Engineer: What surface does this minibinder cover on the bacterial ribonuclease VapC?

Target: MAALVDTNVLVYRFDMRFPEKQRLATALLRSGIANDDLRVSHQAIVEFVAAVSRAAPGGQPILPASDARIEAEEMLAQFTVLYPTEALLRTALRGAAAYRLSWFDAHMWAYAEHYGLDELLSEDFQHGRRYGSVMARNPFA

Starting binder: MLDDDEDWALRRRFRDLIPAPLRRFLKPVFRPLQSAALRAVDALGGASEEEKQELKRKVKVFFFDGRDFVN

Analyst: It covers a mostly helical face. One part is basic, with target Arg13, Arg23 and Arg30 around a patch formed by Thr26, Leu29 and Ile33. The other is acidic, with target Asp67, Glu71, Glu73 and Glu74 around Ile70. The binder's first helix lies against the basic part, its second against the acidic part, and its third reaches both. Every structure and effect here is a prediction, and none comes from measurement.

Engineer: The starting binder is our template, replaced whenever a trial improves on it. What do K60F and F64E do in the third helix?

Analyst: They are predicted to destabilize the complex severely, so the template stays. Binder Lys60 rests against target Ile33 and Gln78, and binder Phe64 sits among target Arg13, Thr26, Leu29, Arg30 and Ile33. The variant cannot be placed reliably. Burying a carboxylate in that largely nonpolar site is a likely cause, though neither change is isolated.

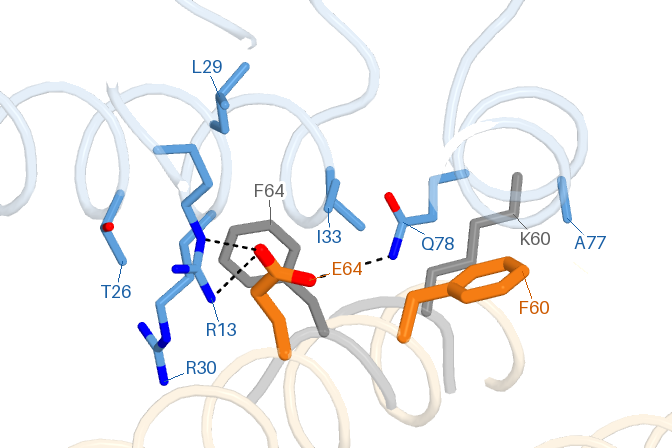
F64E and K60F near target Arg13, Leu29, Ile33 and Gln78, with old side chains gray, new ones orange and target residues blue. Throughout, dashed lines are the polar contacts of just the one model drawn; the text counts only contacts that most of the models share.

Engineer: What about F30R, in the second helix?

Analyst: It is predicted to boost binding and joins the template. Binder Phe30 has no lasting partner, whereas arginine forms a salt bridge with target Glu74. Nearby, binder Arg31 moves from target Ile70 to Glu73, and binder Gln34 from target Glu74 to Gln78. A positive charge seems to suit this acidic stretch.

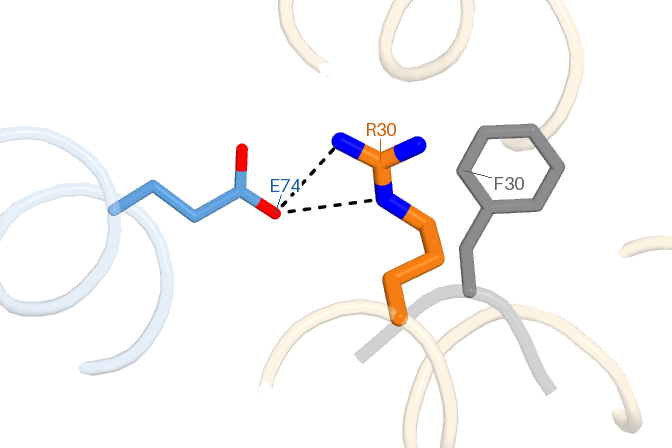
F30R beside target Glu74.

Engineer: And D68L, in the third helix?

Analyst: Predicted binding is weaker, so binder Asp68 stays. Its salt bridge to target Arg13 disappears, and leucine finds no steady contact in return, which probably explains the loss. Binder Trp8 also slips off target Gln22 and Arg23.

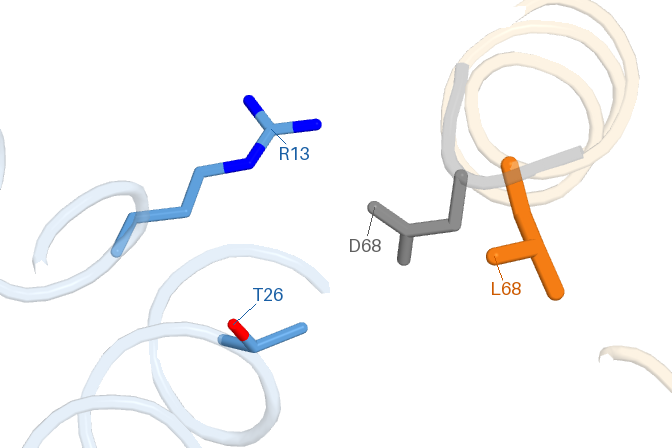
D68L with target Arg13 and Thr26.

Engineer: How do W8S and Q34H fare together?

Analyst: They are predicted to be harmless, with no gain, and are not kept. In the first helix, serine gives up the packing of binder Trp8 against target Gln22, Arg23 and Thr26. Binder His34 hydrogen-bonds to target Glu74, where glutamine reaches target Gln78. Either the large ring is dispensable or the rearrangement compensates.

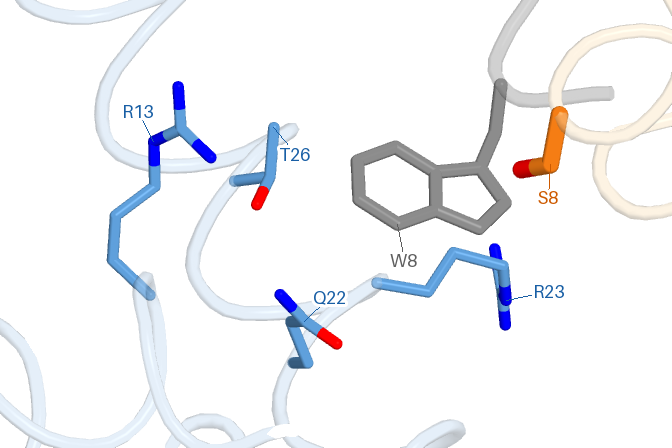
W8S with target Gln22, Arg23 and Thr26.

Engineer: What happens with R31P and R67Q?

Analyst: They are predicted to stabilize the complex, and both enter the template. In the second helix, binder Pro31 gives up a salt bridge with target Glu73 but nestles against it and Ile70. In the third, binder Arg67 pairs with target Glu71 yet sits close to the positive target Arg13. Glutamine instead hydrogen-bonds to target Arg13, Glu74 and Gln78. A neutral amide may suit this boundary between charges, although the gain belongs to the pair.

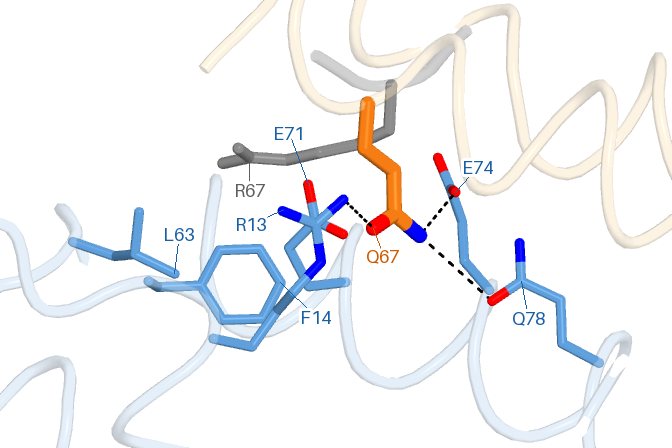
R67Q among target Arg13, Glu71, Glu74 and Gln78.

Engineer: What do W8F and L55R do?

Analyst: Predicted binding is far weaker, and neither is adopted. Binder Trp8 lies on target Gln22, Arg23 and Thr26, while binder Leu55, in the third helix, has no stable target contact. No dependable arrangement emerges for the variant. Arginine might disturb the binder's own packing, but the contacts do not settle the cause.

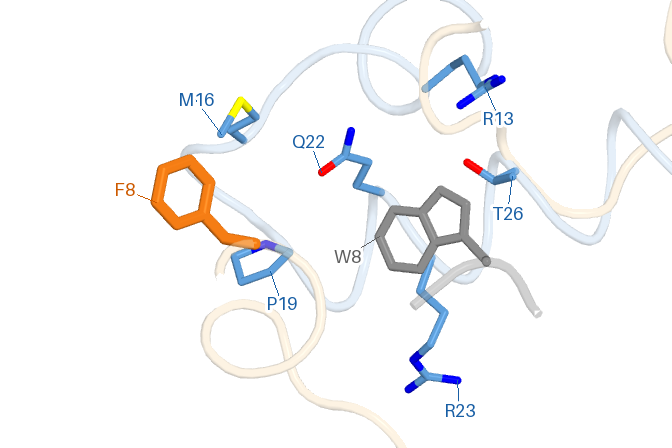
W8F, with the variant laid onto the earlier design's pose, near target Gln22, Arg23 and Thr26.

Engineer: And R12E, in the first helix?

Analyst: It is predicted to diminish binding sharply, so the template holds. Binder Arg12 only grazes target Met16, and glutamate has no steady partner, so direct contacts explain little. Elsewhere, binder Asp5 loses target Arg23 and binder Trp8 loses target Gln22. Reversing a charge near the binder's run of acidic residues may unsettle this helix.

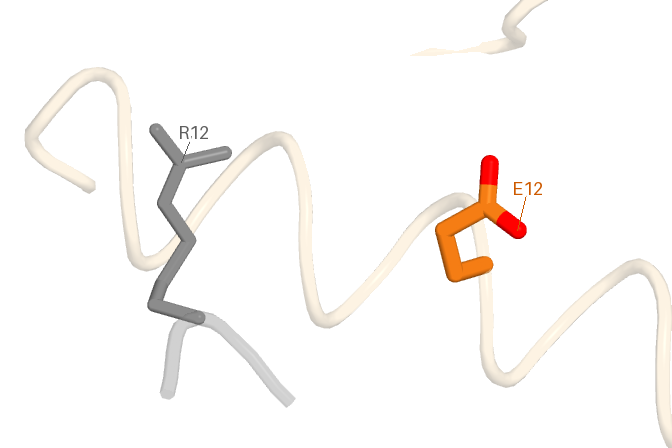
R12E, with the old binder laid onto the new pose and no target residue near enough to draw.

Engineer: How does the trial of A9D with D65L turn out?

Analyst: It is predicted to be very harmful and is set aside. Binder Ala9, in the first helix, has no regular target contact, but binder Asp65, in the third, lies against target Arg30 and forms a salt bridge with it. The variant's placement is uncertain. Leucine cannot supply that charge pairing, which makes D65L a plausible cause.

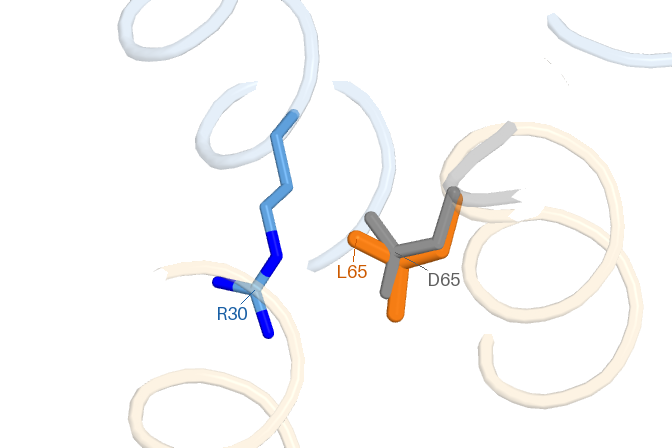
D65L beside target Arg30.

Engineer: What does F64Y do?

Analyst: It is predicted to diminish binding, so binder Phe64 remains. Tyrosine keeps the same packing partners and adds a hydrogen bond to the backbone of target Thr26. Meanwhile, binder Gln67 trades its bonds to target Arg13 and Glu74 for Glu71. Accommodating the hydroxyl may cost more than its hydrogen bonding returns.

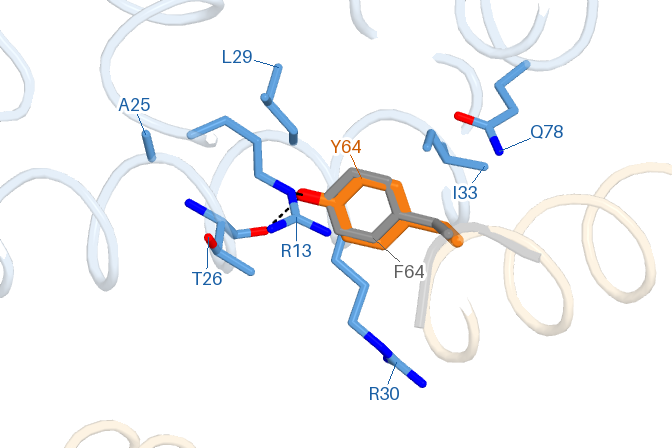
F64Y among target Arg13, Thr26, Leu29, Arg30 and Ile33.

Engineer: What about A47V with D65L?

Analyst: These are predicted to destabilize the complex greatly, and both are dropped. Binder Ala47 is a loop residue without a steady target partner, and the variant has no trustworthy placement. This pair and A9D with D65L both remove the charge that meets target Arg30. That points toward binder Asp65, although neither trial changes it alone.

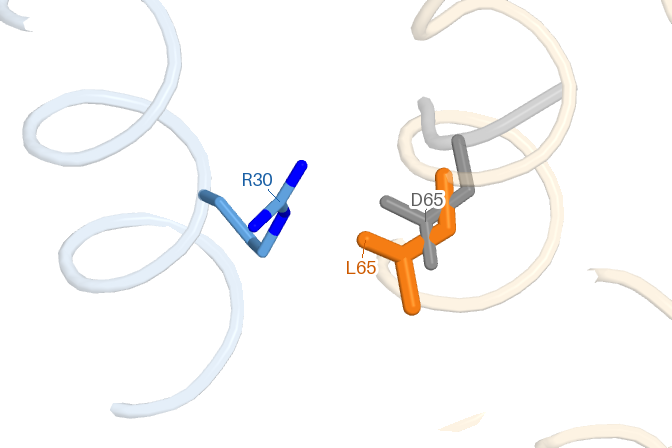
D65L with target Arg30.

Engineer: And P28L with D68W?

Analyst: Predicted binding is much weaker, leaving the template as it is. Binder Pro28, in the second helix, touches target Ile70, and binder Asp68 pairs with target Arg13. The variant settles into no convincing position. Losing that salt bridge fits the D68L result, and extra bulk at either site could add to the damage.

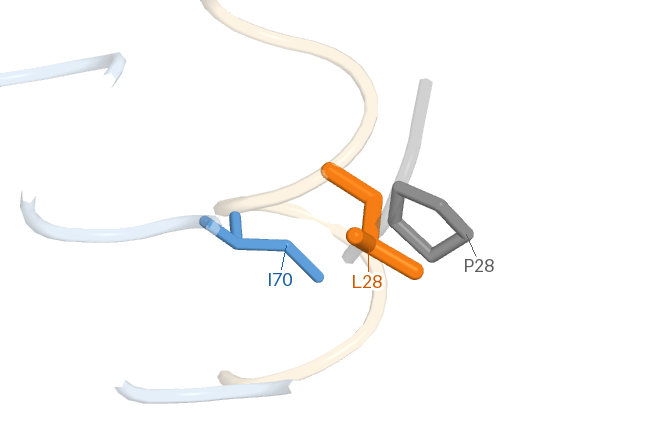
P28L, with the variant laid onto the earlier design's pose, beside target Ile70.

Engineer: What comes of D7A and W8F?

Analyst: They are predicted to be helpful, and both are carried forward. Binder position 7 has no steady target contact either way, and binder Phe8 covers target Gln22, Arg23 and Thr26 as tryptophan does. The contacts therefore leave the gain unexplained, though alanine might favor the helix and ease crowding of negative charges. Since phenylalanine is tolerated here, L55R becomes the likelier cause of the earlier loss with W8F.

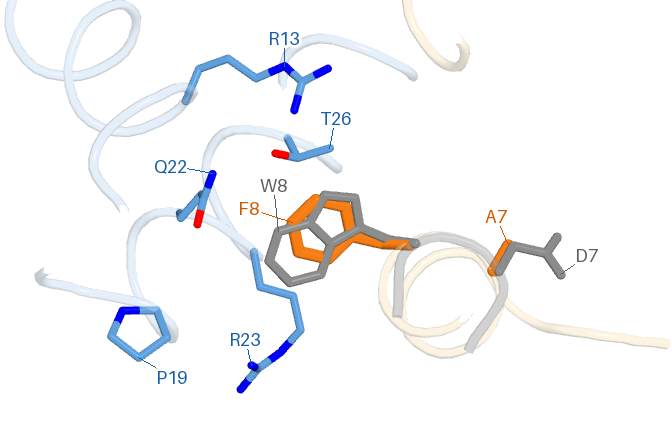
W8F and D7A with target Gln22, Arg23 and Thr26.

Engineer: How do A9D and G66A fare?

Analyst: Predicted binding is about the same, so neither is kept. Binder Asp9 gains a salt bridge to target Arg23, while binder Asp4 loses its bridge to target Arg30, and the effects may cancel. Binder position 66, in the third helix, has no consistent target partner as glycine or alanine.

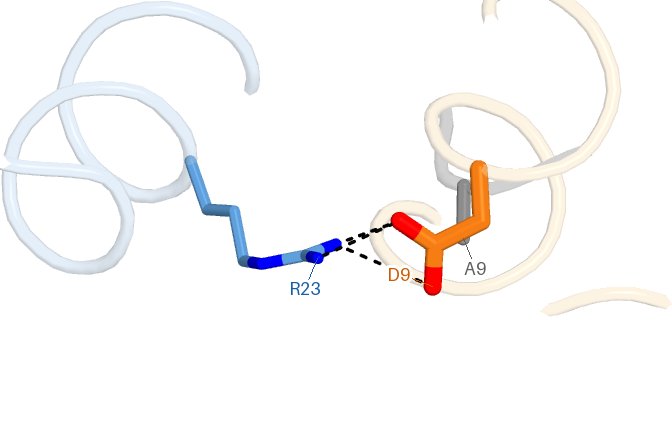
A9D beside target Arg23.

Engineer: And A9D with V41I?

Analyst: The pair is predicted to be harmless but no better, and the template stands. Binder Asp9 again pairs with target Arg23 as binder Asp4 releases target Arg30. Binder position 41, in the second helix, gains no lasting contact. Tolerance of A9D in both pairings strengthens the suspicion that D65L causes the loss when they are combined.

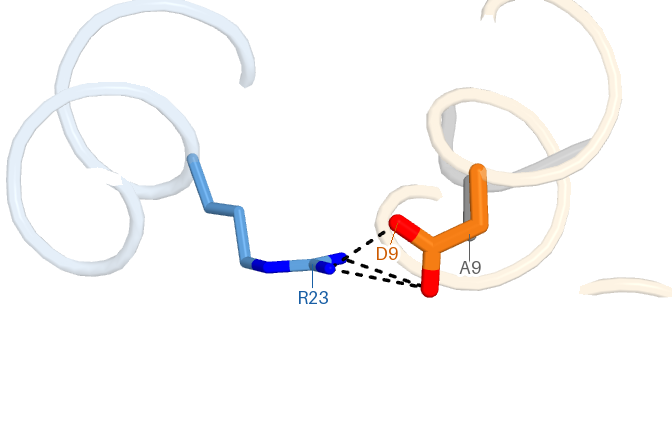
A9D with target Arg23.

Engineer: What do V61A and D68E do in the third helix?

Analyst: They are predicted to diminish binding greatly and are discarded. Binder Val61 fits against target Arg30, Ile33 and Ala34, whereas alanine just brushes Ile33. Binder Glu68 keeps the negative charge but loses the salt bridge, only skimming target Arg13 and Thr26. Side-chain size may matter at both sites, but their shares cannot be separated.

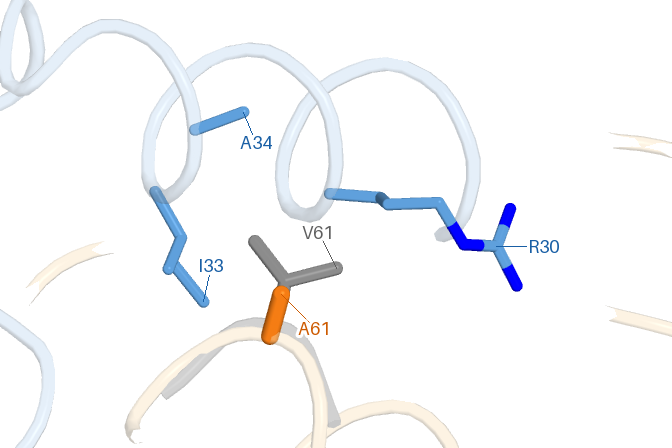
V61A with target Arg30, Ile33 and Ala34.

Engineer: What about P31R with Q67W?

Analyst: This pair is predicted to be strongly harmful, so the template is unchanged. Binder Arg31 regains its salt bridge to target Glu73, but binder positions 28 and 31 both leave target Ile70. Binder Trp67 leans on target Arg13, Phe14 and Met16, keeping a hydrogen bond to Glu71 while losing those to Arg13, Glu74 and Gln78. The new contacts apparently fail to replace the old, and either change could be responsible.

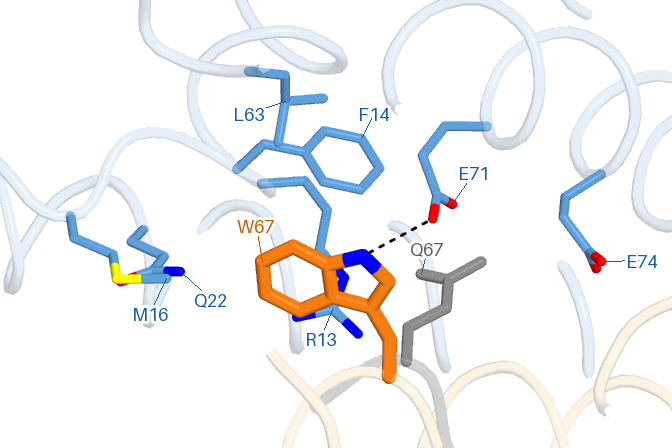
Q67W among target Arg13, Phe14, Met16, Glu71 and Glu74.

Engineer: And P31L with V70T?

Analyst: Predicted binding is essentially unchanged, and neither is adopted. Binder Leu31 lies against target Glu73 and Glu74, where proline meets target Ile70 and Glu73. Binder position 70, in the third helix, has no steady target contact either way. Binder Pro28 leaves target Ile70 as binder Lys27 moves onto it, possibly an even exchange.

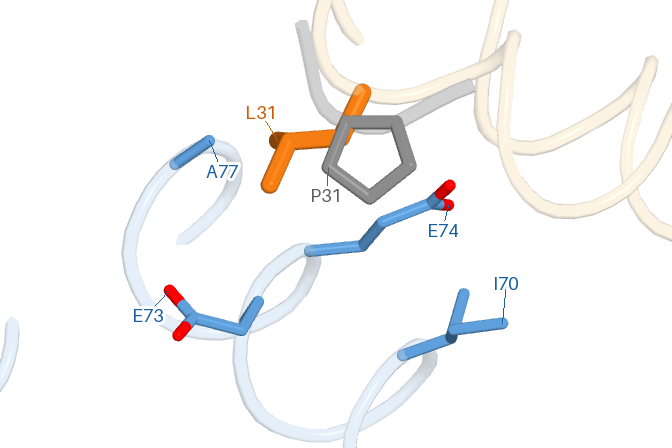
P31L with target Ile70, Glu73, Glu74 and Ala77.

Engineer: Which design comes out best overall?

Analyst: The template carrying D7A, W8F, F30R, R31P and R67Q, whose predicted binding is far stronger than the starting binder's and whose interface is modelled with confidence.

Final binder: MLDDDEAFALRRRFRDLIPAPLRRFLKPVRPPLQSAALRAVDALGGASEEEKQELKRKVKVFFFDGQDFVN

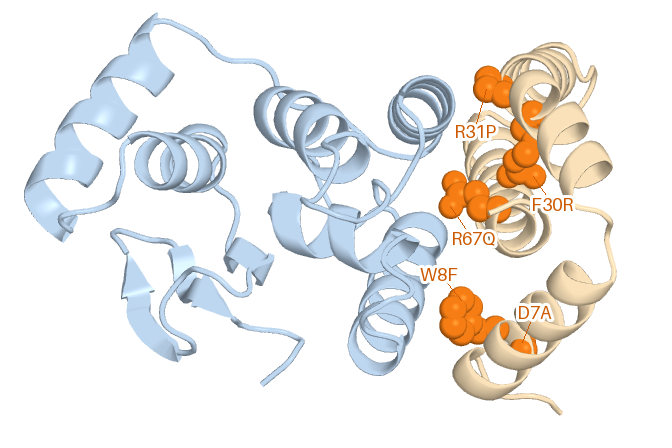
The whole final complex, with the target pale blue, the binder pale orange and side chains that differ from the start as orange spheres.

Engineer: What does this target want from a binder?

Analyst: The predictions favor a nonpolar center on the third helix, with binder Phe64 against target Leu29 and Ile33 and binder Val61 beside it. They favor flanking aspartates, binder Asp65 for target Arg30 and binder Asp68 for target Arg13. Single changes support Phe64 and Asp68, while the case for Val61 and Asp65 rests on pairs.

On the acidic side, they favor arginine at binder position 30, facing target Glu74. They also favor binder Pro31 near target Ile70 together with neutral, hydrogen-bonding binder Gln67 between the charged regions. Leucine appears acceptable at binder position 31. In the first helix, binder Ala7 with Phe8 is favored, though the ring may not be essential.

The predictions argue against a hydroxyl or charge at binder position 64, replacing the flanking aspartates, and reversing the charge of binder Arg12. Less certainly, they discourage shrinking binder Val61, placing tryptophan at position 67 or charging Leu55. An added hydrogen bond or salt bridge does not by itself mean stronger predicted binding, since other contacts can be lost as it forms.